# Design review of a minibinder against a pikachurin fibronectin type-III domain

This site on the fibronectin type-III domain of pikachurin poses a problem of mixed chemistry. Its strands expose aromatic and aliphatic side chains among hydroxyl groups, while a neighboring short helix and its loops present charges and backbone polar groups. A binder has to cover the nonpolar surface while compensating any polar group that it shuts off from water.

Target sequence: PPLDIKLGALNCTAFSIQWKMPRHPGSPILGYTVFYSEVGADKSLQEQLHSVPLSRDIPTTEEVIGDLKPGTEYRVSIAAYSQAGKGRLSSPRHVTTLSQ

Starting binder, 86 residues: SNNYSPAEIREARKLLITAIILKMAFKMLVSEADSREKKRAVARRMRKHVDKNRRKVAAARMSPEARREIVAVLDELSAMIDDVLN

Backbone model:
Amino acid sequence: PPLDIKLGALNCTAFSIQWKMPRHPGSPILGYTVFYSEVGADKSLQEQLHSVPLSRDIPTTEEVIGDLKPGTEYRVSIAAYSQAGKGRLSSPRHVTTLSQ
Amino acid sequence: SNNYSPAEIREARKLLITAIILKMAFKMLVSEADSREKKRAVARRMRKHVDKNRRKVAAARMSPEARREIVAVLDELSAMIDDVLN
Repeated sequence: PPLDIKLGALNCTAFSIQWKMPRHPGSPILGYTVFYSEVGADKSLQEQLHSVPLSRDIPTTEEVIGDLKPGTEYRVSIAAYSQAGKGRLSSPRHVTTLSQ
Repeated sequence: SNNYSPAEIREARKLLITAIILKMAFKMLVSEADSREKKRAVARRMRKHVDKNRRKVAAARMSPEARREIVAVLDELSAMIDDVLN
């Protein structure tokens, strides 16, 4: 799974997530998908995804995920993708968007 | 090839990789969904991603070969989505 995951509220409708490339990927990494859903929601019906292609050989990647509800807790995981498919999903982490 | 900037070439590559990742993600999410309702929810969300990426491909300047390759992946994903939705 991706390493050194840093997750933080950016504002009332967004959070940021930063991560590093997996140490032993097995196959060259094509990119990543961030999975997120509201804590308490039915994950399988509510889970959203945000896909990020690897554009350069940069060890650290950061993304902003917006269009979220204010003051709301989200459960977030990330996986790397290669030609072999989806890698192992990170342990879930939580972030709460800021209140209005 | 000639007359395409490094930035345009990188953008085309990013669009291709994004389409491939979306297709892989769709297969996995649908297989993990344990009901028709959940599979359809996944498909509706993925259709929004496909529509967004088709617009990006249409707006981007790239070689005809790159465009065909990306569109082929998006078309395949669209067919998979349609199969789930009816």

The structures were computed rather than measured, as was every judgment of whether a substitution strengthened, weakened or preserved binding.

The starting design met the target with two helices. On the first, Ile17, Ile21, Met24, Ala25 and Leu29 covered a strand surface made up of target Leu30, Gly31, Phe35, Pro53 and Tyr81. On the second, Lys38 and Arg45 formed hydrogen bonds around the target's short helix, and His49 rested against target Leu49. Each round made one substitution in the parent, meaning the best design up to that point, and was judged against it.

Round 1. I20G, in the first helix, left predicted binding essentially unchanged. Ile20 had only grazed target Leu30, and glycine made no lasting contact, so little was lost with the side chain. Elsewhere, binder Lys38 gained a salt bridge to target Asp42 and binder Arg45 a hydrogen bond to the backbone of target Ser44, while binder Glu32 came near the like-charged target Glu47. The starting design remained the parent.

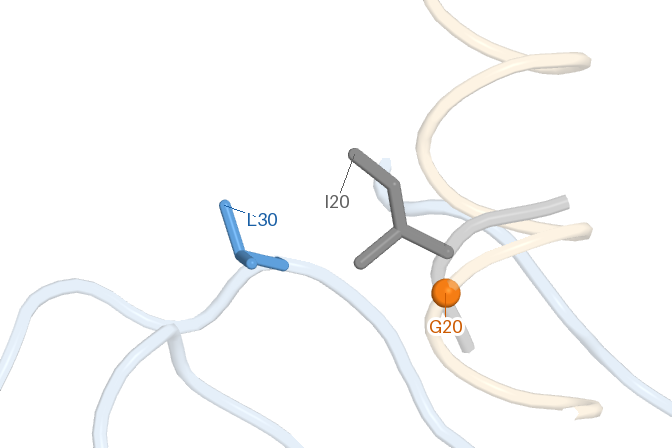
I20G beside target Leu30, with the old side chain in gray, the new residue in orange and the target in blue. These views use one predicted model apiece and draw its polar contacts as dashes; only those that persist from model to model count as bonds in the text.

Round 2. I17M was computed to be strongly unfavorable and was dropped. Ile17, in the first helix, had packed against target Leu30 and Pro53, whereas the methionine variant could not be placed reliably on the target. A compact, branched side chain may suit that nonpolar patch better than a long, flexible one, although there was no dependable structure to confirm this.

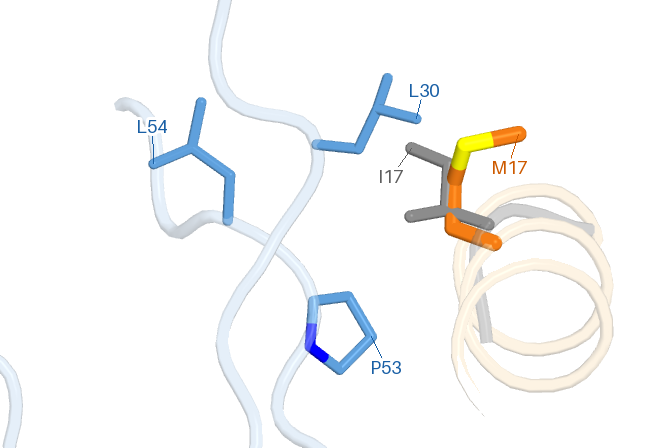
The I17M substitution with target Leu30, Pro53 and Leu54.

Round 3. With R45E, in the second helix, the modelled interaction stayed about as strong, and the parent was retained. Arg45 had donated hydrogen bonds to the backbone of target Leu45 and Glu47. Glutamate lay against target Gln48 instead, and binder Lys14 lost its contact with target Ser55. That a charge reversal was tolerated suggests that the arginine's bonds were replaceable in this parent.

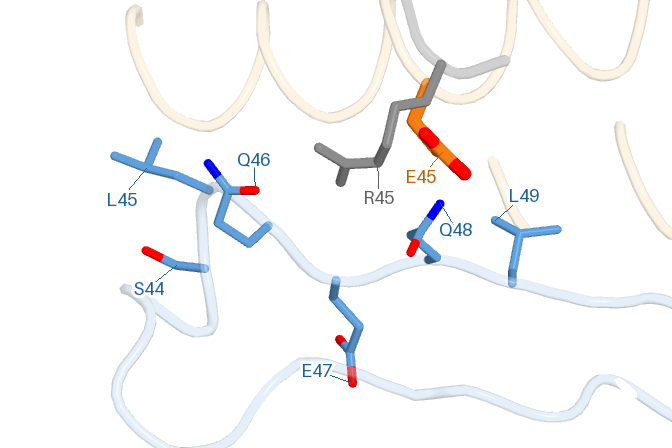
R45E alongside the target stretch from Ser44 to Leu49.

Round 4. I20H was predicted to improve binding, and this variant became the parent. Histidine gave up the isoleucine's marginal contact with target Leu30 and found no steady partner of its own. Binder Arg45 gained a hydrogen bond to the backbone of target Ser44, but that bond had also appeared with I20G, to no net benefit. The contacts therefore did not explain the gain.

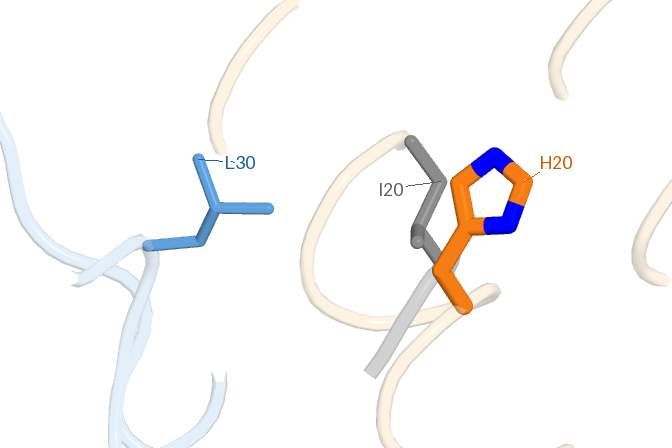
I20H next to target Leu30.

Round 5. The modelled interface deteriorated with H49Q, so histidine stayed. Its ring, on the second helix, had rested against target Leu49, while glutamine held no persistent contact. The flexible, polar amide was probably a poorer cover for the leucine.

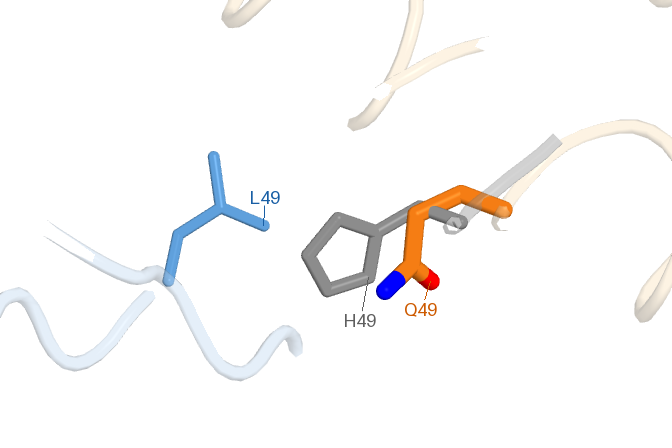
The H49Q substitution and target Leu49.

Round 6. The R45I variant was predicted to bind more weakly and was set aside. In this parent, Arg45 hydrogen-bonded to the backbone of target Ser44, Leu45 and Glu47 and also packed against that leucine. Isoleucine merely brushed target Leu45, Glu47 and Gln48. Since glutamate had been tolerated in the earlier parent, reach and polarity may have mattered more here than positive charge.

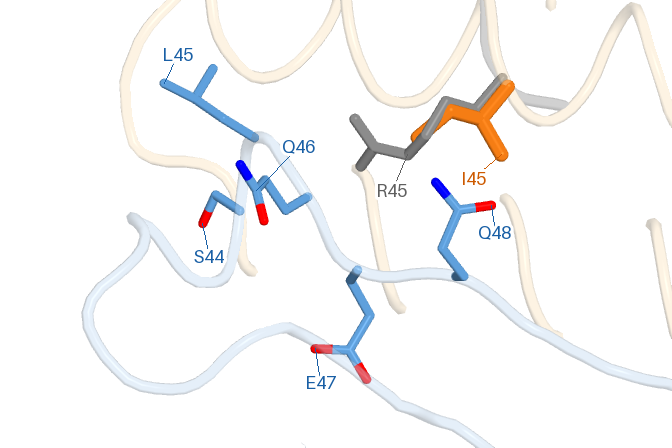
R45I with target Ser44, Leu45, Gln46, Glu47 and Gln48.

Round 7. L29Y was predicted to impair binding severely and was not kept. Leu29, in the first helix, had made a nonpolar contact with target Phe35. With tyrosine, no trustworthy arrangement of the complex emerged. The larger, rigid ring or its hydroxyl may have been hard to accommodate there.

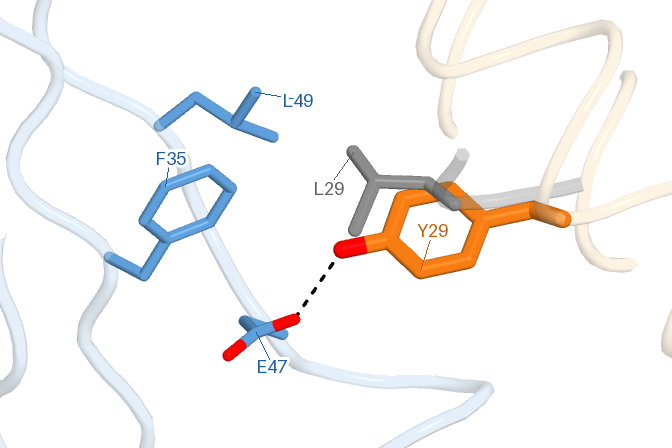
L29Y near target Phe35, Glu47 and Leu49.

Round 8. M46E, in the second helix, made the modelled interaction much weaker, and methionine was retained. Met46 had touched target Leu49 only lightly, yet the glutamate variant had no well-defined binding position. So small a contact did not account for the loss. Possibly the charge was poorly tolerated beside a nonpolar surface, or it disturbed the packing of the binder's own helices.

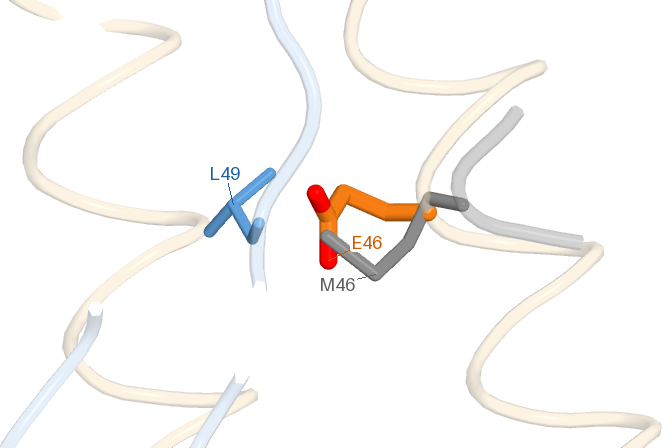
M46E shown with target Leu49.

Round 9. L29H was computed to be highly unfavorable, leaving the parent in place. As with tyrosine, a complex in which binder Leu29 met target Phe35 gave way to an uncertain one. The shared result for two polar rings of different size suggests a preference for aliphatic shape and character, beyond any simple limit on bulk.

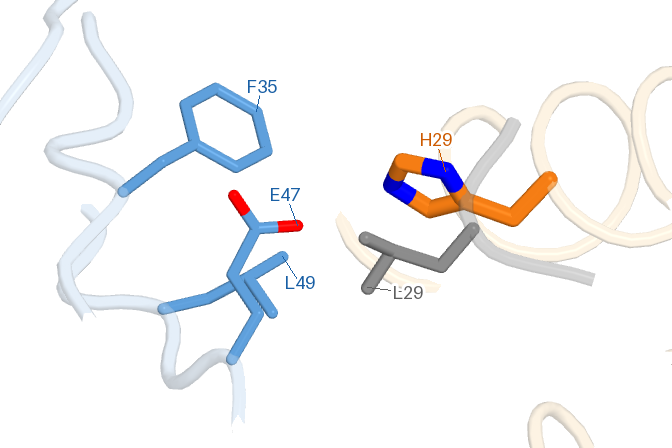
The L29H substitution with target Phe35, Glu47 and Leu49.

Round 10. With H49F, the design was predicted to bind far more weakly, and the substitution was discarded. His49 had packed against target Leu49, but the phenylalanine variant could not be positioned with confidence. Although phenylalanine is ordinarily a good partner for leucine, a hydrophobic ring alone was apparently insufficient here.

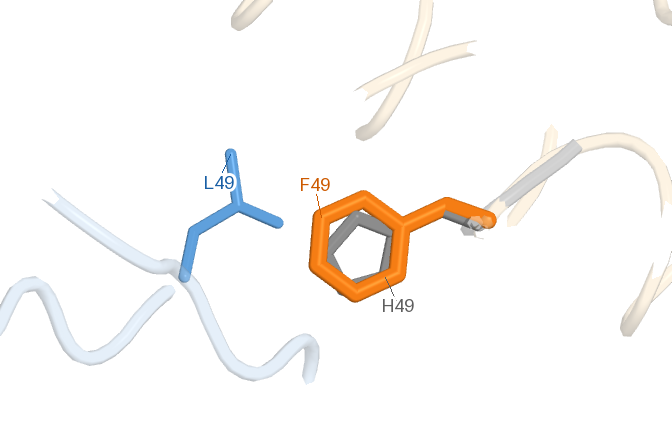
H49F beside target Leu49.

Round 11. The modelled interface improved greatly with I21M, which was carried forward with I20H. From the first helix, Ile21 had contacted target Gly31 and Tyr81. Methionine kept both and extended to target Tyr32, Ser51 and Pro53. Binder Ile17 and His20 also came against target Tyr81, and binder Leu22 against target Leu49. The longer, unbranched side chain probably settled into the space over the target's glycine and let the helix seat more closely.

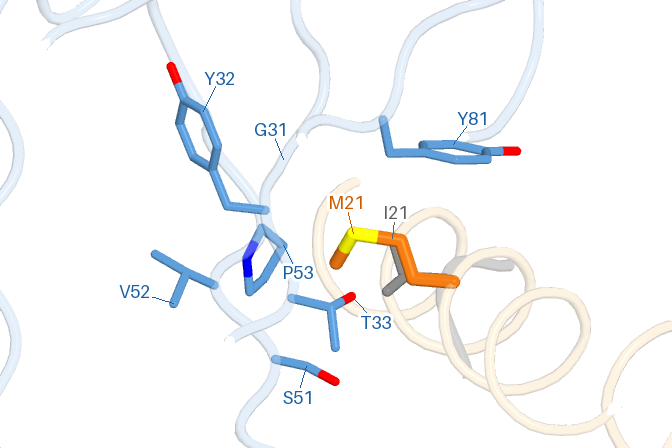
I21M among target Gly31, Tyr32, Thr33, Ser51, Val52, Pro53 and Tyr81.

Round 12. A25D strengthened the modelled interaction and joined I20H and I21M in the parent. Ala25, a helical turn beyond Met21, had by then been resting against target Phe35. Aspartate preserved that contact, packed against target Thr33, and hydrogen-bonded to both Thr33 and Tyr81 of the target. Binder Ile17 and His20 lost their contacts with target Tyr81, and binder Met21 lost target Ser51. Pairing the carboxylate with the target's hydroxyls plausibly outweighed these losses and the cost of shedding water.

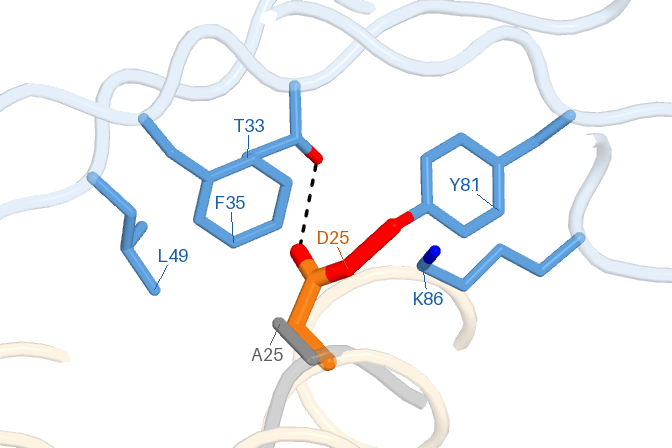
A25D with target Thr33, Phe35, Leu49, Tyr81 and Lys86.

Round 13. E32Q, in the first helix, was computed to be neutral and was not adopted. Glu32 had sat near the negative charge of target Glu47. Glutamine removed that pairing but only skimmed target Lys43, Ser44, Glu47 and Leu89, while binder Met28 gained a contact with target Leu89. The repulsion may have cost little, perhaps because water screened it.

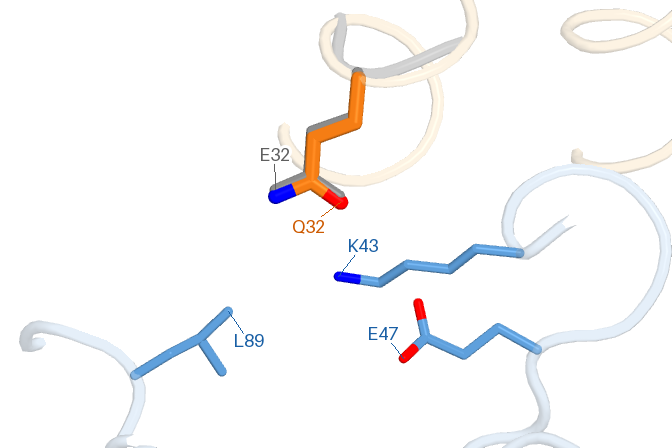
E32Q near target Lys43, Glu47 and Leu89.

Round 14. The modelled interface deteriorated sharply with D25Q, and aspartate stayed. Glutamine still hydrogen-bonded to target Thr33 and reached target Leu49, but lost the bond to target Tyr81 and the packing on target Phe35. Binder Met21 exchanged target Pro53 for Ser51, binder Leu22 left target Leu49, and binder Met28 left target Phe35. The longer, neutral side chain seemed unable to bridge both hydroxyls and may have displaced its neighbors.

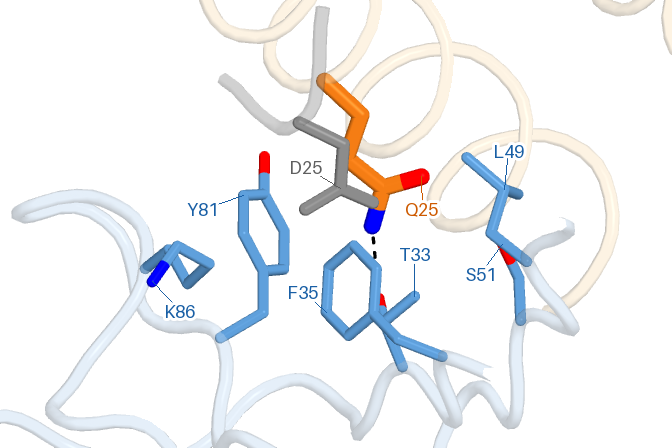
D25Q among target Thr33, Phe35, Leu49, Ser51, Tyr81 and Lys86.

Round 15. M21F was predicted to impair binding greatly and was rejected. Phenylalanine retained contact with target Gly31, Tyr32 and Tyr81, but met target Leu30 in place of Pro53. Binder Ile17 lost its own hold on that leucine, and binder Leu22 lost target Leu49. Given that isoleucine had also fared much worse than methionine, this position appeared to reward a slender, flexible shape over nonpolar bulk.

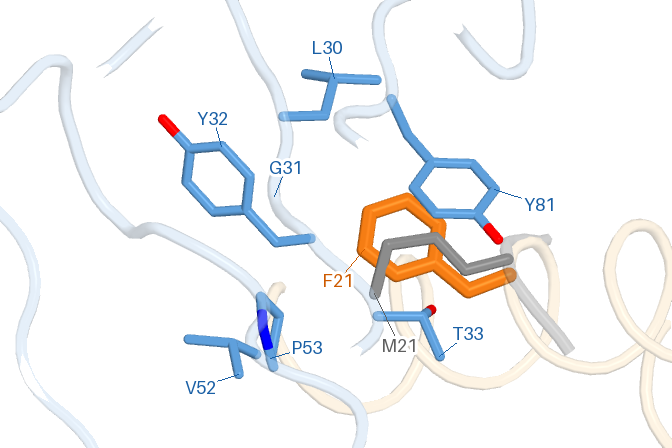
M21F with target Leu30, Gly31, Tyr32, Thr33, Val52, Pro53 and Tyr81.

Round 16. The H49Y variant was predicted to bind about as tightly as the parent, which was kept. Tyrosine maintained the packing on target Leu49 and added hydrogen bonds to its backbone and to target Gln48. Binder Asp25 and Leu29 also met target Leu49 as binder Leu22 lost it, and binder Met28 reached target Leu89. The added contacts brought no net gain. A ring with a polar group may be what this position needed, although glutamine and phenylalanine had been tested in an earlier parent.

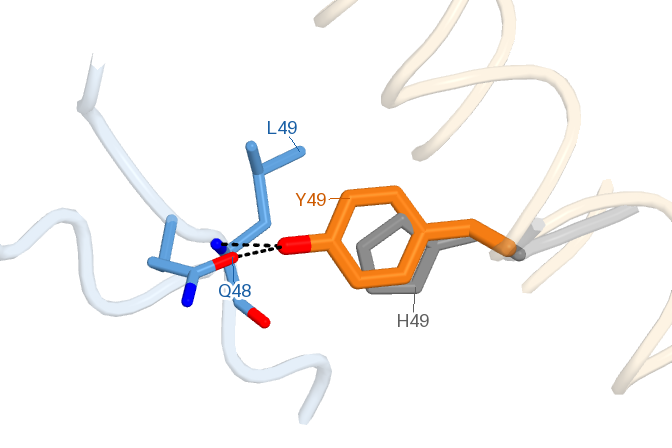
H49Y beside target Gln48 and Leu49.

Round 17. M28Y, in the first helix, made no appreciable difference to the modelled interaction and was not carried forward. Met28 had lain against target Phe35 and Lys86. Tyrosine kept both and added target Leu89, and binder Glu32 no longer sat close to target Glu47. As in round 13, reaching that leucine and relieving the like-charge pairing seemed to count for little.

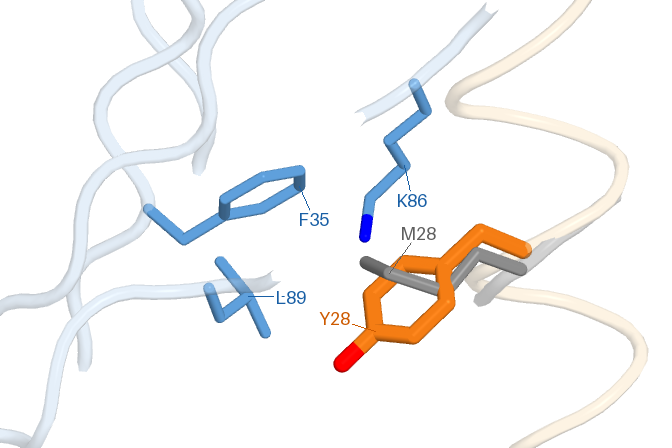
M28Y with target Phe35, Lys86 and Leu89.

The best design overall came from round 12. It carried I20H, I21M and A25D, had a confidently modelled interface, and was predicted to bind far more tightly than the starting design.

Final sequence: SNNYSPAEIREARKLLITAHMLKMDFKMLVSEADSREKKRAVARRMRKHVDKNRRKVAAARMSPEARREIVAVLDELSAMIDDVLN

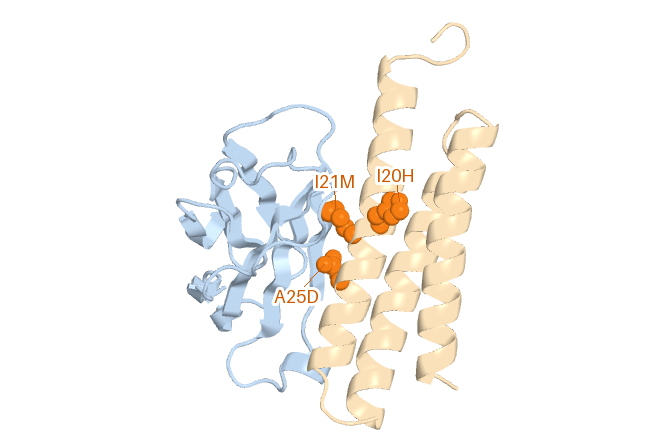
The whole final complex, with the target in pale blue, the binder in pale orange and the side chains changed by I20H, I21M and A25D as orange spheres.

The predictions favored a closely fitted nonpolar face on the binder's first helix, with one polar anchor. That meant isoleucine at position 17 against target Leu30 and Pro53, methionine at 21 across target Gly31, Tyr32, Pro53 and Tyr81, and leucine at 29 against target Phe35. The anchor was a short carboxylate at 25, bridging target Thr33 and Tyr81. Histidine was preferred at binder position 20 for reasons that stayed unclear. On the second helix, the predictions favored a polar side chain with some reach at 45, methionine over glutamate at 46, and a ring capable of hydrogen bonding at 49, against target Leu49.

The choices predicted to be worth avoiding in the binder were methionine at 17, a branched or aromatic side chain at 21, a longer amide at 25, polar rings at 29, isoleucine at 45, a negative charge at 46, and glutamine or phenylalanine at 49. Binder positions 28 and 32 each tolerated the one substitution tried, with no computed benefit.